Client: This site asks a binder for two kinds of chemistry at once. The target, a bacterial GCN5-like N-acetyltransferase, presents a strand whose backbone needs hydrogen-bonding partners. Beside it lies a helix with greasy and aromatic side chains and one acidic residue. The binder is a nanobody, numbered sequentially along the chain shown.
Target sequence: MVIEASGKVIGTVGYYWEHCGSNWLEAGIIIYDPDYWNGGYGTEALTLWVDYLFSSLPLARVGITTWSGNKRMMKAAEKIGMQLEGRMRKCRIVNGAYYDSIRMGVLREEWEKRTSDK
Starting nanobody: QVQLVESVGGLVQPGDSLRLSCAASGPILIIIRMAWFRQVPGKEREFVSHILSSGRIKYADSVEGRFTISRDSAKRTVYLQMNTLAPEDTAAYYCAALGLVPGGKQFGGLEESWGQGTLVTVSS

Folding the sequences together gives this model.
């Protein structure tokens, strides 16, 4: 008996090194399928990705970079305990309008405190 | 390849209970959500219930109070306890898992996988 499951890729997670020697990375998540934009899936996925990165790498922090029009990402980051660390005004043009570049992040000790306080 | 294996459904009488299970296997790093959907032939597939990795649960209005979702994370298995079954619950029930699947050194895919479905028939 063999059951074959078919999967649909609805998004990606990843990271890139801002500076590898300092163990400084920026994490990312993109959900391509609009059916998955609501319902908390993004927040859940981001939480698990950050947790995986902290558990897998000797990081002092995990950061994200987004833009001021991406309210879903900003809200998800806030919900998991990230702080606004930078807002570079009018760095991005999206559909003919200017938006800001947004940096948010969380420290390892902050992440560990959130899980222990729950 | 991620695989979802659902338990066998059944033919039951109105008012009966039935428990479905679904186990995920394959290259999933992290399960974000497991869910149940159902489909009556000729109609669109509808949401029944899900459980998120955080433990948060949601039910469709039509089943809330009668159905209970639960999971065994160690076995990568989700369950659906269906109580007080009625003829309108007759459908093919599908398990779905949203998971993080390996894609490369520094990234992974968010992938939703589906079981093949199991038939639950509540006689009228």
């Amino acid at each position: 008996m063999v059951i074959e499951a078919s999967g649909k890729v609805i998004g990606t997670v990843g990271y890139y090194w801002e500076h590898c020697g300092s163990n400084w990375l920026e994490a990312g998540i993109i959900i391509y399928d609009p059916d998955y934009w609501n319902g908390g899936y993004g927040t859940e996925a981001l939480t698990l990705w950050v947790d995986y990165l902290f558990s897998s790498l000797p990081l002092a922090r995990v950061g994200i970079t987004t833009w001021s029009g991406n309210k879903r990402m900003m809200k998800a980051a806030e919900k998991i305990g990230m702080q606004l660390e930078g807002r570079m005004r009018k760095c991005r043009i999206v559909n003919g309008a200017y938006y800001d570049s947004i940096r948010m992040g969380v420290l390892r000790e902050e992440w560990e405190k959130r899980t222990s306080d729950k | 390849q991620v695989q979802l294996v659902e338990s066998v459904g059944g033919l039951v009488q109105p008012g009966d209970s039935l428990r479905l299970s679904c186990a995920a296997s394959g290259p999933i790093l992290i399960i974000i959500r497991m869910a149940w959907f159902r489909q009556v032939p000729g109609k669109e597939r509808e949401f029944v219930s899900h459980i998120l990795s955080s433990g948060r649960i949601k039910y469709a209005d039509s089943v809330e109070g009668r159905f209970t979702i639960s999971r065994d994370s160690a076995k990568r298995t989700v369950y659906l306890q269906m109580n007080t079954l009625a003829p309108e619950d007759t459908a093919a029930y599908y398990c779905a898992a949203l998971g993080l699947v390996p894609g490369g050194k520094q990234f992974g895919g968010l992938e939703e996988s589906w079981g093949q479905g199991t038939l639950v028939t509540v006689s009228s």
How does the starting design meet that surface?

Consultant: Structures and binding changes alike are computed predictions, and no measurement has confirmed them. In the starting model, CDR3 runs along the target's strand: binder Q106, G108, L110 and E112 pair through their backbones with target residues from K8 to Y15. Binder L98, L100 and L110 add greasy contacts. CDR1 and CDR2 cover the helix, where binder I32 meets the target's A45 and L48, binder R33 and H50 meet its Y41, and binder S53 and S54 hydrogen-bond to its E44.

Client: The first round takes Q106E, in CDR3. What does the acid do there?

Consultant: Q106E is predicted to destabilize the complex, so the baseline stays as it is. Q106 pairs with the target's Y15 through its backbone, and its side chain also hydrogen-bonds to the Y15 backbone. E106 keeps the backbone pairing but loses the side-chain bond. A likely reason is that a charged acid is a poor substitute for a neutral amide here.

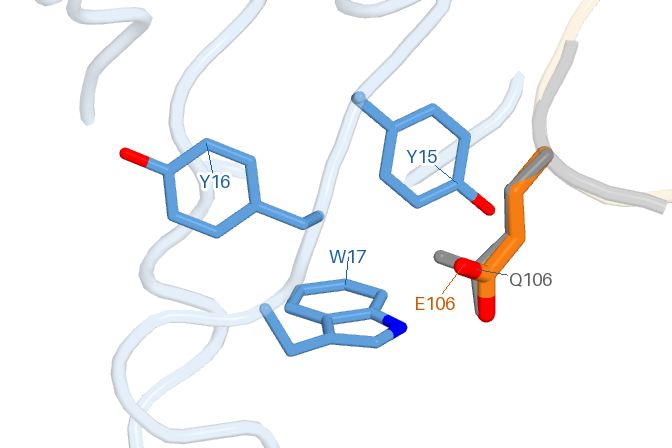
Q106E in close-up, with the old side chain gray, the new one orange and the target's Y15, Y16 and W17 blue. Each close-up shows one of several predicted models, with close polar atoms joined by dashes; the discussion ignores those that don't recur across predictions.

Client: The next round joins Q106G + E111F, both in CDR3. How does the pair fare?

Consultant: The pair is a poorer predicted binder, and the baseline is kept. G106 still pairs with the target's Y15 through its backbone, but has no side chain to make the second bond. At 111, the contact moves from the target's G7 to its V9, so the aromatic ring does find a greasy neighbour. The lost side-chain bond probably matters, though the two mutations can't be separated.

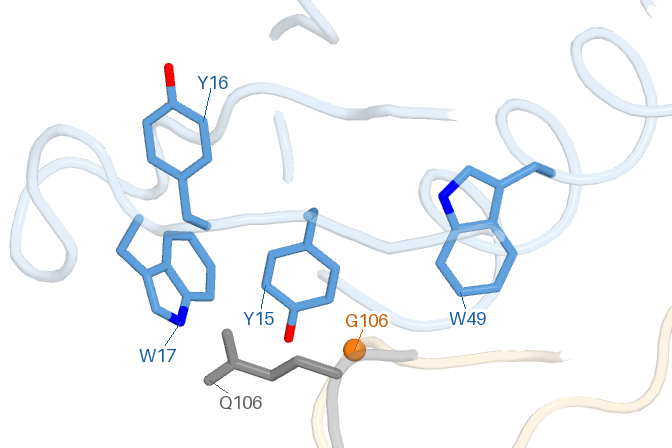
Q106G in close-up, with the target's Y15, Y16, W17 and W49.

Client: What about L98W, a larger greasy residue in CDR3?

Consultant: A large predicted loss: L98W strongly destabilizes the modelled complex, and the baseline is unchanged. L98 touches the target's I10 and Y41. With W98, the prediction no longer settles on a trustworthy arrangement, so its new contacts can't be read. The bulk of tryptophan may simply be too much for this spot.

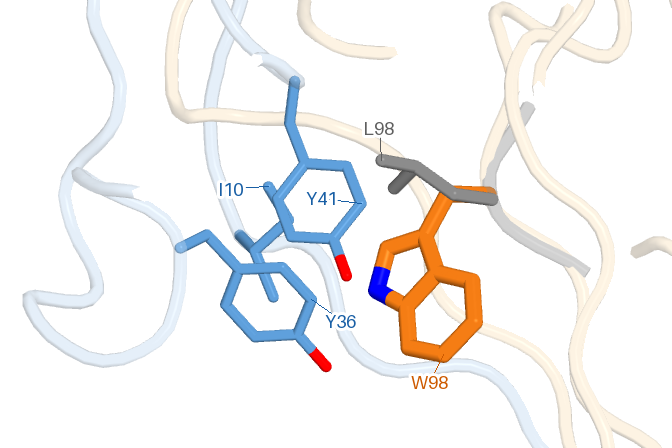
L98W laid onto the earlier design's pose, with the target's I10, Y36 and Y41.

Client: Then R33F + L52N, which changes CDR1 and CDR2 together?

Consultant: This combination is a far poorer predicted binder, so it is not carried forward. R33 lies against the target's Y41, and L52 touches both Y41 and E44. Again no reliable arrangement emerges for the variant. One mutation removes a positive charge and the other a greasy side chain, either of which could hurt; the round doesn't say which does.

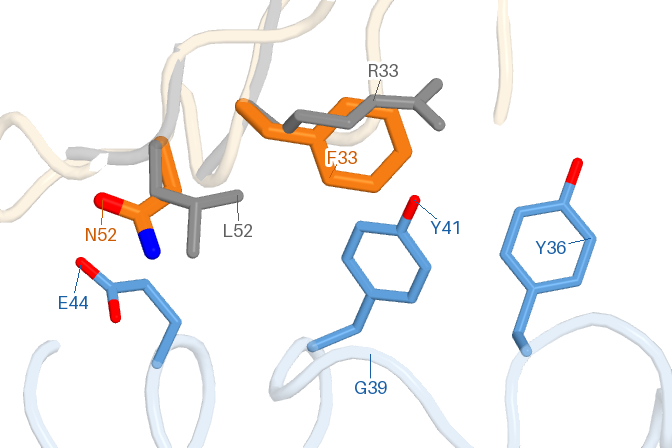
R33F and L52N laid onto the earlier design's pose, with the target's Y36, G39, Y41 and E44.

Client: G109V puts a side chain where CDR3 has none. What follows?

Consultant: G109V is predicted to stabilize the complex and becomes the new baseline. G109 makes only slight contact with the target's G11 and T12, whereas V109 rests against its V9. Elsewhere, binder Q1 reaches the target's S6, I30 reaches Y52, and R33 gains a hydrogen bond to Y41. The added greasy contact with V9 is a reasonable explanation.

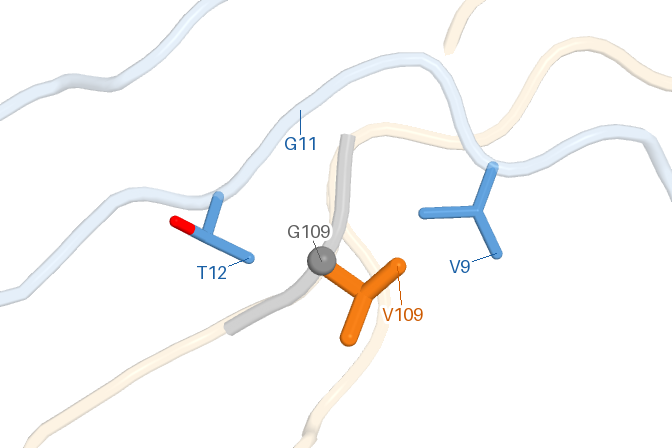
G109V in close-up, with the target's V9, G11 and T12.

Client: On that baseline, consider L29V + E111Y, in CDR1 and CDR3.

Consultant: Together they make a poorer predicted binder, and the G109V design remains the baseline. Residue 29 has no steady target contact before or after. E111 touches the target's G7 and hydrogen-bonds to its backbone; Y111 gives up that bond but spreads over G7, K8 and V9. The whole pose shifts, however, and binder H50 loses its hydrogen bond to the target's Y41, while L52 loses its contact there. That shift may outweigh the local gain, but its cause isn't isolated.

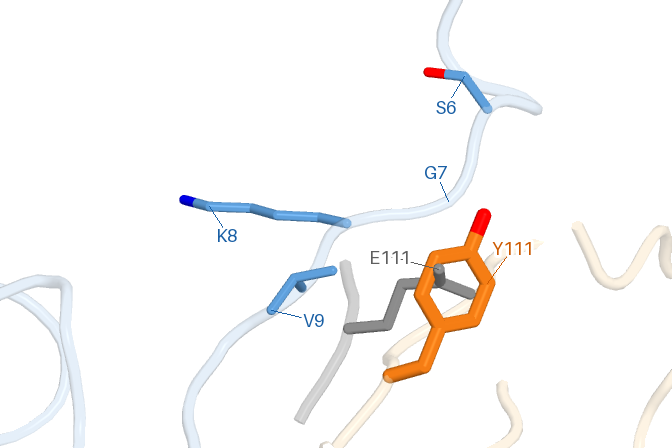
E111Y in close-up, with the target's S6, G7, K8 and V9.

Client: And I32M + G108S, again across CDR1 and CDR3?

Consultant: The prediction is for weaker binding, so the baseline stands. I32 touches the target's E44, A45 and L48; M32 keeps all three and adds Y41. S108 retains the backbone pairing with the target's V13. The losses lie elsewhere: binder S54 loses its side-chain hydrogen bond to E44, and L52 its contact with Y41. Why these mutations would cause that isn't clear from the contacts.

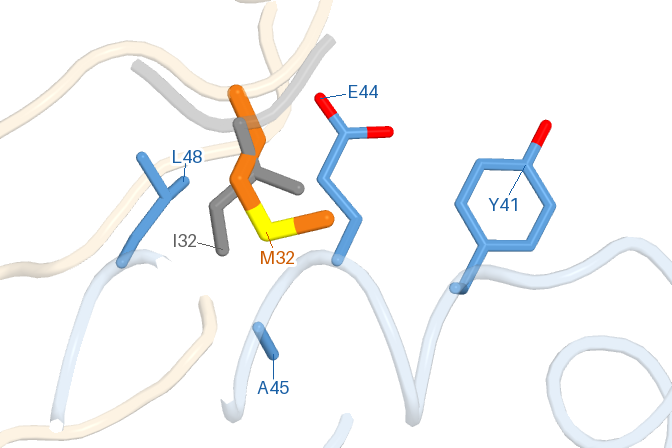
I32M in close-up, with the target's Y41, E44, A45 and L48.

Client: Next come S54H in CDR2 and L98V in CDR3, as S54H + L98V.

Consultant: They are predicted to destabilize the complex, and neither is kept. H54 preserves both hydrogen bonds to the target's E44 and adds side-chain contact. L98 touches the target's I10, Y36 and Y41, but V98 reaches only I10. Binder H50 and L52 also lose their contacts with Y41. Valine's smaller size plausibly explains the shrunken contact at 98, though the overall loss belongs to the pair.

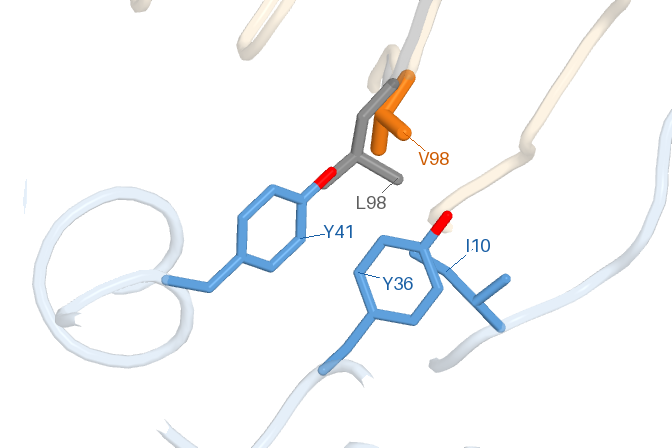
L98V in close-up, with the target's I10, Y36 and Y41.

Client: E111Y returns with a different partner: I30G + E111Y. What does CDR1 do without that isoleucine?

Consultant: This pair is a better predicted binder and becomes the baseline. I30 touches the target's L48 and Y52, while G30 keeps only a faint contact with L48. Nearby, binder L29 now reaches Y52 and L100 reaches L48. Y111 again covers G7, K8 and V9 in place of E111's bond to the G7 backbone. Not everything improves, since H50 loses its hydrogen bond to Y41. Glycine's small size may make room for L29, but this round alone can't divide the credit.

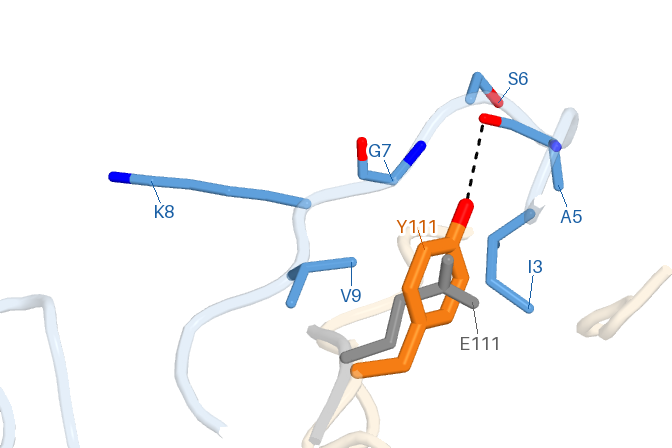
E111Y in close-up, with the target's I3, A5, S6, G7, K8 and V9.

Client: Would G108F in CDR3 exploit the target's aromatic residues?

Consultant: It does touch them, yet the predicted binding is about the same, so the baseline doesn't change. The backbone pairing with the target's V13 survives, and F108 adds contacts with W49 and Y52. In exchange, binder I32 loses L48, L100 loses W49 and L110 loses I29. The new aromatic contacts seem to be offset by those losses.

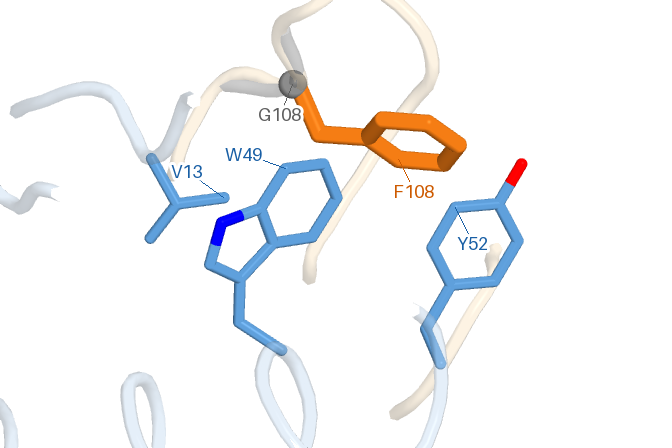
G108F in close-up, with the target's V13, W49 and Y52.

Client: I32F + S53R brings an aromatic ring to CDR1 and a positive charge to CDR2. Does the charge help near E44?

Consultant: Not in this combination, which is a poorer predicted binder; the baseline is retained. F32 keeps I32's contacts with the target's E44, A45 and L48. S53's hydrogen bond to E44 disappears, and R53 instead touches L48 and forms a salt bridge with the target's D51. Binder H50 also loses its contact with Y41. The new charge pairing apparently doesn't repay what is lost, though the pair can't be split.

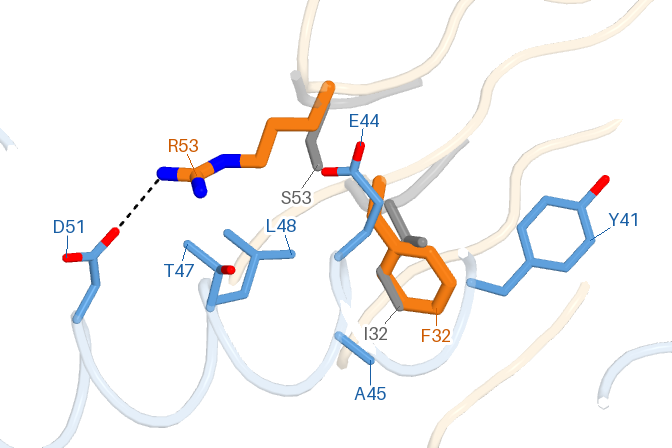
I32F and S53R in close-up, with the target's Y41, E44, A45, T47, L48 and D51.

Client: G103E lies farther along CDR3. Does it matter?

Consultant: Hardly: predicted binding is essentially unchanged, and the baseline stays. Neither G103 nor E103 makes steady contact with the target. Binder F107 gains the target's G14 while I32 loses L48, a small exchange. A side chain that meets nothing would be expected to have little effect.

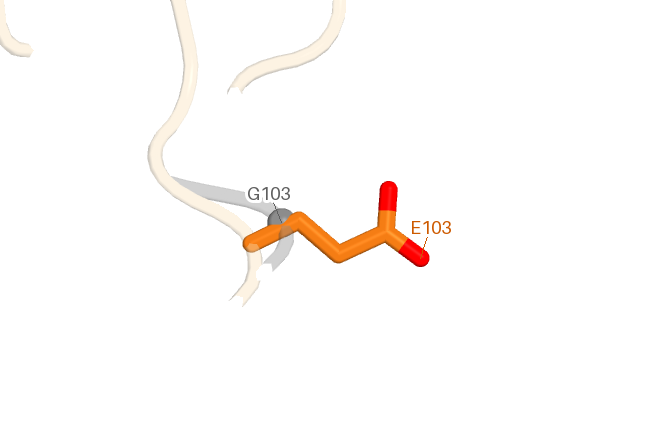
G103E in close-up, where no target residue lies close enough to be drawn.

Client: Y111E restores the original acid in CDR3 while leaving G30 in place. What does that reveal?

Consultant: Predicted binding stays level, so Y111 remains in the baseline. Y111 touches the target's G7, K8 and V9, and E111 only G7. The comparison is useful because it isolates position 111 beside G30. It suggests that most of the earlier gain from I30G + E111Y came from I30G, and that tyrosine's wider contact adds little.

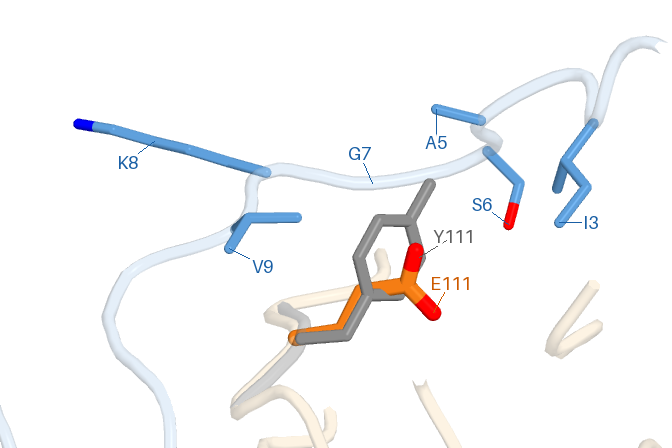
Y111E in close-up, with the target's I3, A5, S6, G7, K8 and V9.

Client: How about R33K + P102W, in CDR1 and CDR3?

Consultant: That double mutation is predicted to destabilize the complex and is dropped. K33 keeps its contact with the target's Y41 and hydrogen-bonds to it. W102 touches Y52, where P102 had no steady contact. But binder H50 and L52 both lose Y41, and L52 also loses E44. Tryptophan's bulk might disturb the neighbouring loops, though that is only an inference.

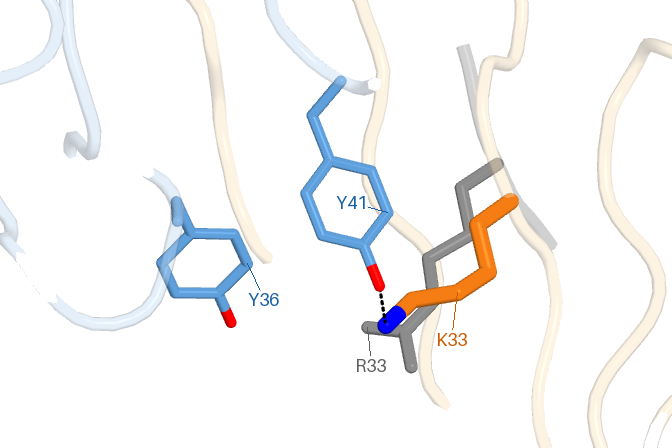
R33K in close-up, with the target's Y36 and Y41.

Client: S53G + L110P alters a CDR2 serine and a CDR3 residue paired with the strand. What happens?

Consultant: The pair is a far poorer predicted binder, and the baseline holds. S53 hydrogen-bonds to the target's E44. L110 pairs through its backbone with I10 and G11, and its side chain touches I10, G11, I29 and A45. The variant yields no dependable arrangement. Proline fits poorly into paired strands, which makes L110P a likely culprit, but S53G isn't cleared.

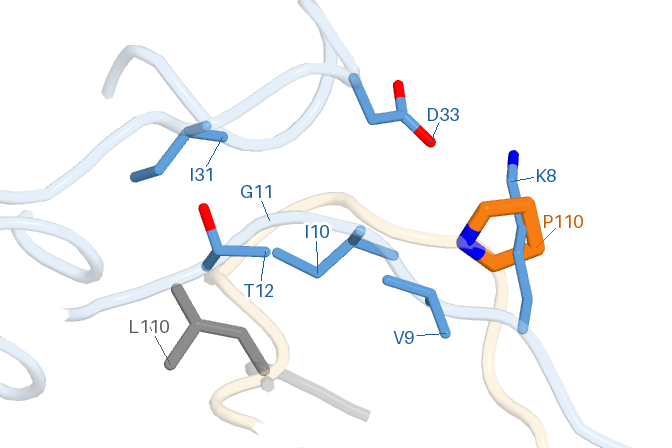
L110P laid onto the earlier design's pose, with the target's K8, V9, I10, G11, T12, I31 and D33.

Client: Now R56K + Y111L, in CDR2 and CDR3?

Consultant: This is a better predicted binder, and it becomes the baseline. L111 touches the same target residues as Y111: G7, K8 and V9. K56 keeps the positive charge and comes only marginally near E44, where R56 had no steady contact. Binder F107 also gains T12. A compact greasy side chain may suit position 111, but the contacts explain little of the gain, and the two mutations aren't separated.

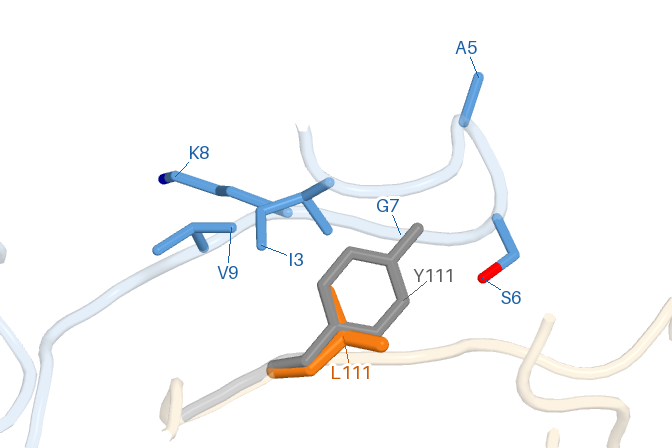
Y111L in close-up, with the target's I3, A5, S6, G7, K8 and V9.

Client: And R33K + L98H, which revisits two positions facing the target's tyrosines?

Consultant: It is predicted to weaken the complex, so the baseline is unchanged. R33 touches and hydrogen-bonds to the target's Y41, whereas K33 has only a faint contact with Y36. H98 keeps I10 and Y36 and gains a hydrogen bond to Y41. Even so, L52 loses Y41 and S53 loses its backbone bond to E44. The polar gain at 98 seems not to compensate, though blame can't be assigned to either mutation.

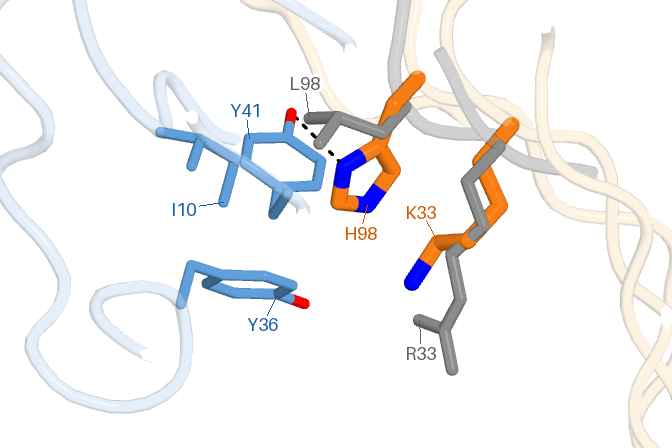
R33K and L98H in close-up, with the target's I10, Y36 and Y41.

Client: Which design stands as the overall best?

Consultant: The one carrying I30G, R56K, G109V and E111L relative to the start. It is a far better predicted binder than the starting nanobody.
Best design: QVQLVESVGGLVQPGDSLRLSCAASGPILGIIRMAWFRQVPGKEREFVSHILSSGKIKYADSVEGRFTISRDSAKRTVYLQMNTLAPEDTAAYYCAALGLVPGGKQFGVLLESWGQGTLVTVSS

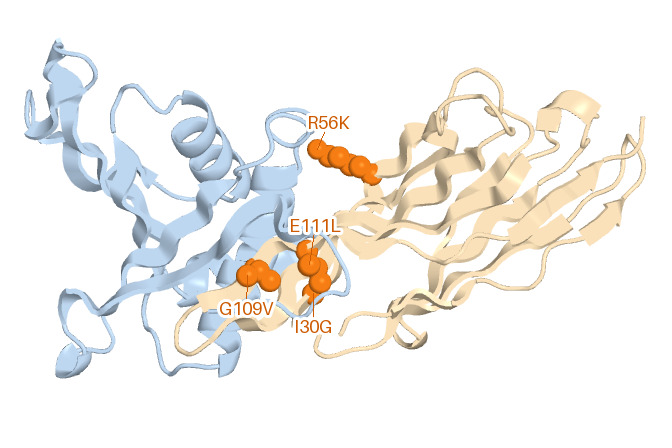
The whole complex, with the target pale blue, the nanobody pale orange and the side chains that differ from the start shown as orange spheres.

Client: So what does this target want from a binder?

Consultant: The predictions favor a CDR3 that pairs with the strand through the backbone at 106, 108, 110 and 112. Glutamine suits 106, since its side chain adds a bond to the target's Y15 that glutamate and glycine lack. Keep leucine at 110, and avoid proline there, with the caveat that it was tried only alongside S53G.

Leucine is also the safest choice at 98: tryptophan fares far worse alone, and valine and histidine sit in losing pairs. Valine at 109 is favored by a clean comparison. Position 111 tolerates either glutamate or tyrosine beside G30, and leucine appears in the best design, its own share unproven.

Across the helix, keep a greasy residue at 32 and 52, arginine at 33 to meet Y41, and small polar serines at 53 and 54 to hydrogen-bond with E44. The alternatives tried there all came in losing pairs, so that advice is softer. Glycine at 30 looks helpful. Above all, be wary of judging a mutation by its own new contacts: several add some locally while the neighbours lose theirs, and the predicted binding doesn't improve.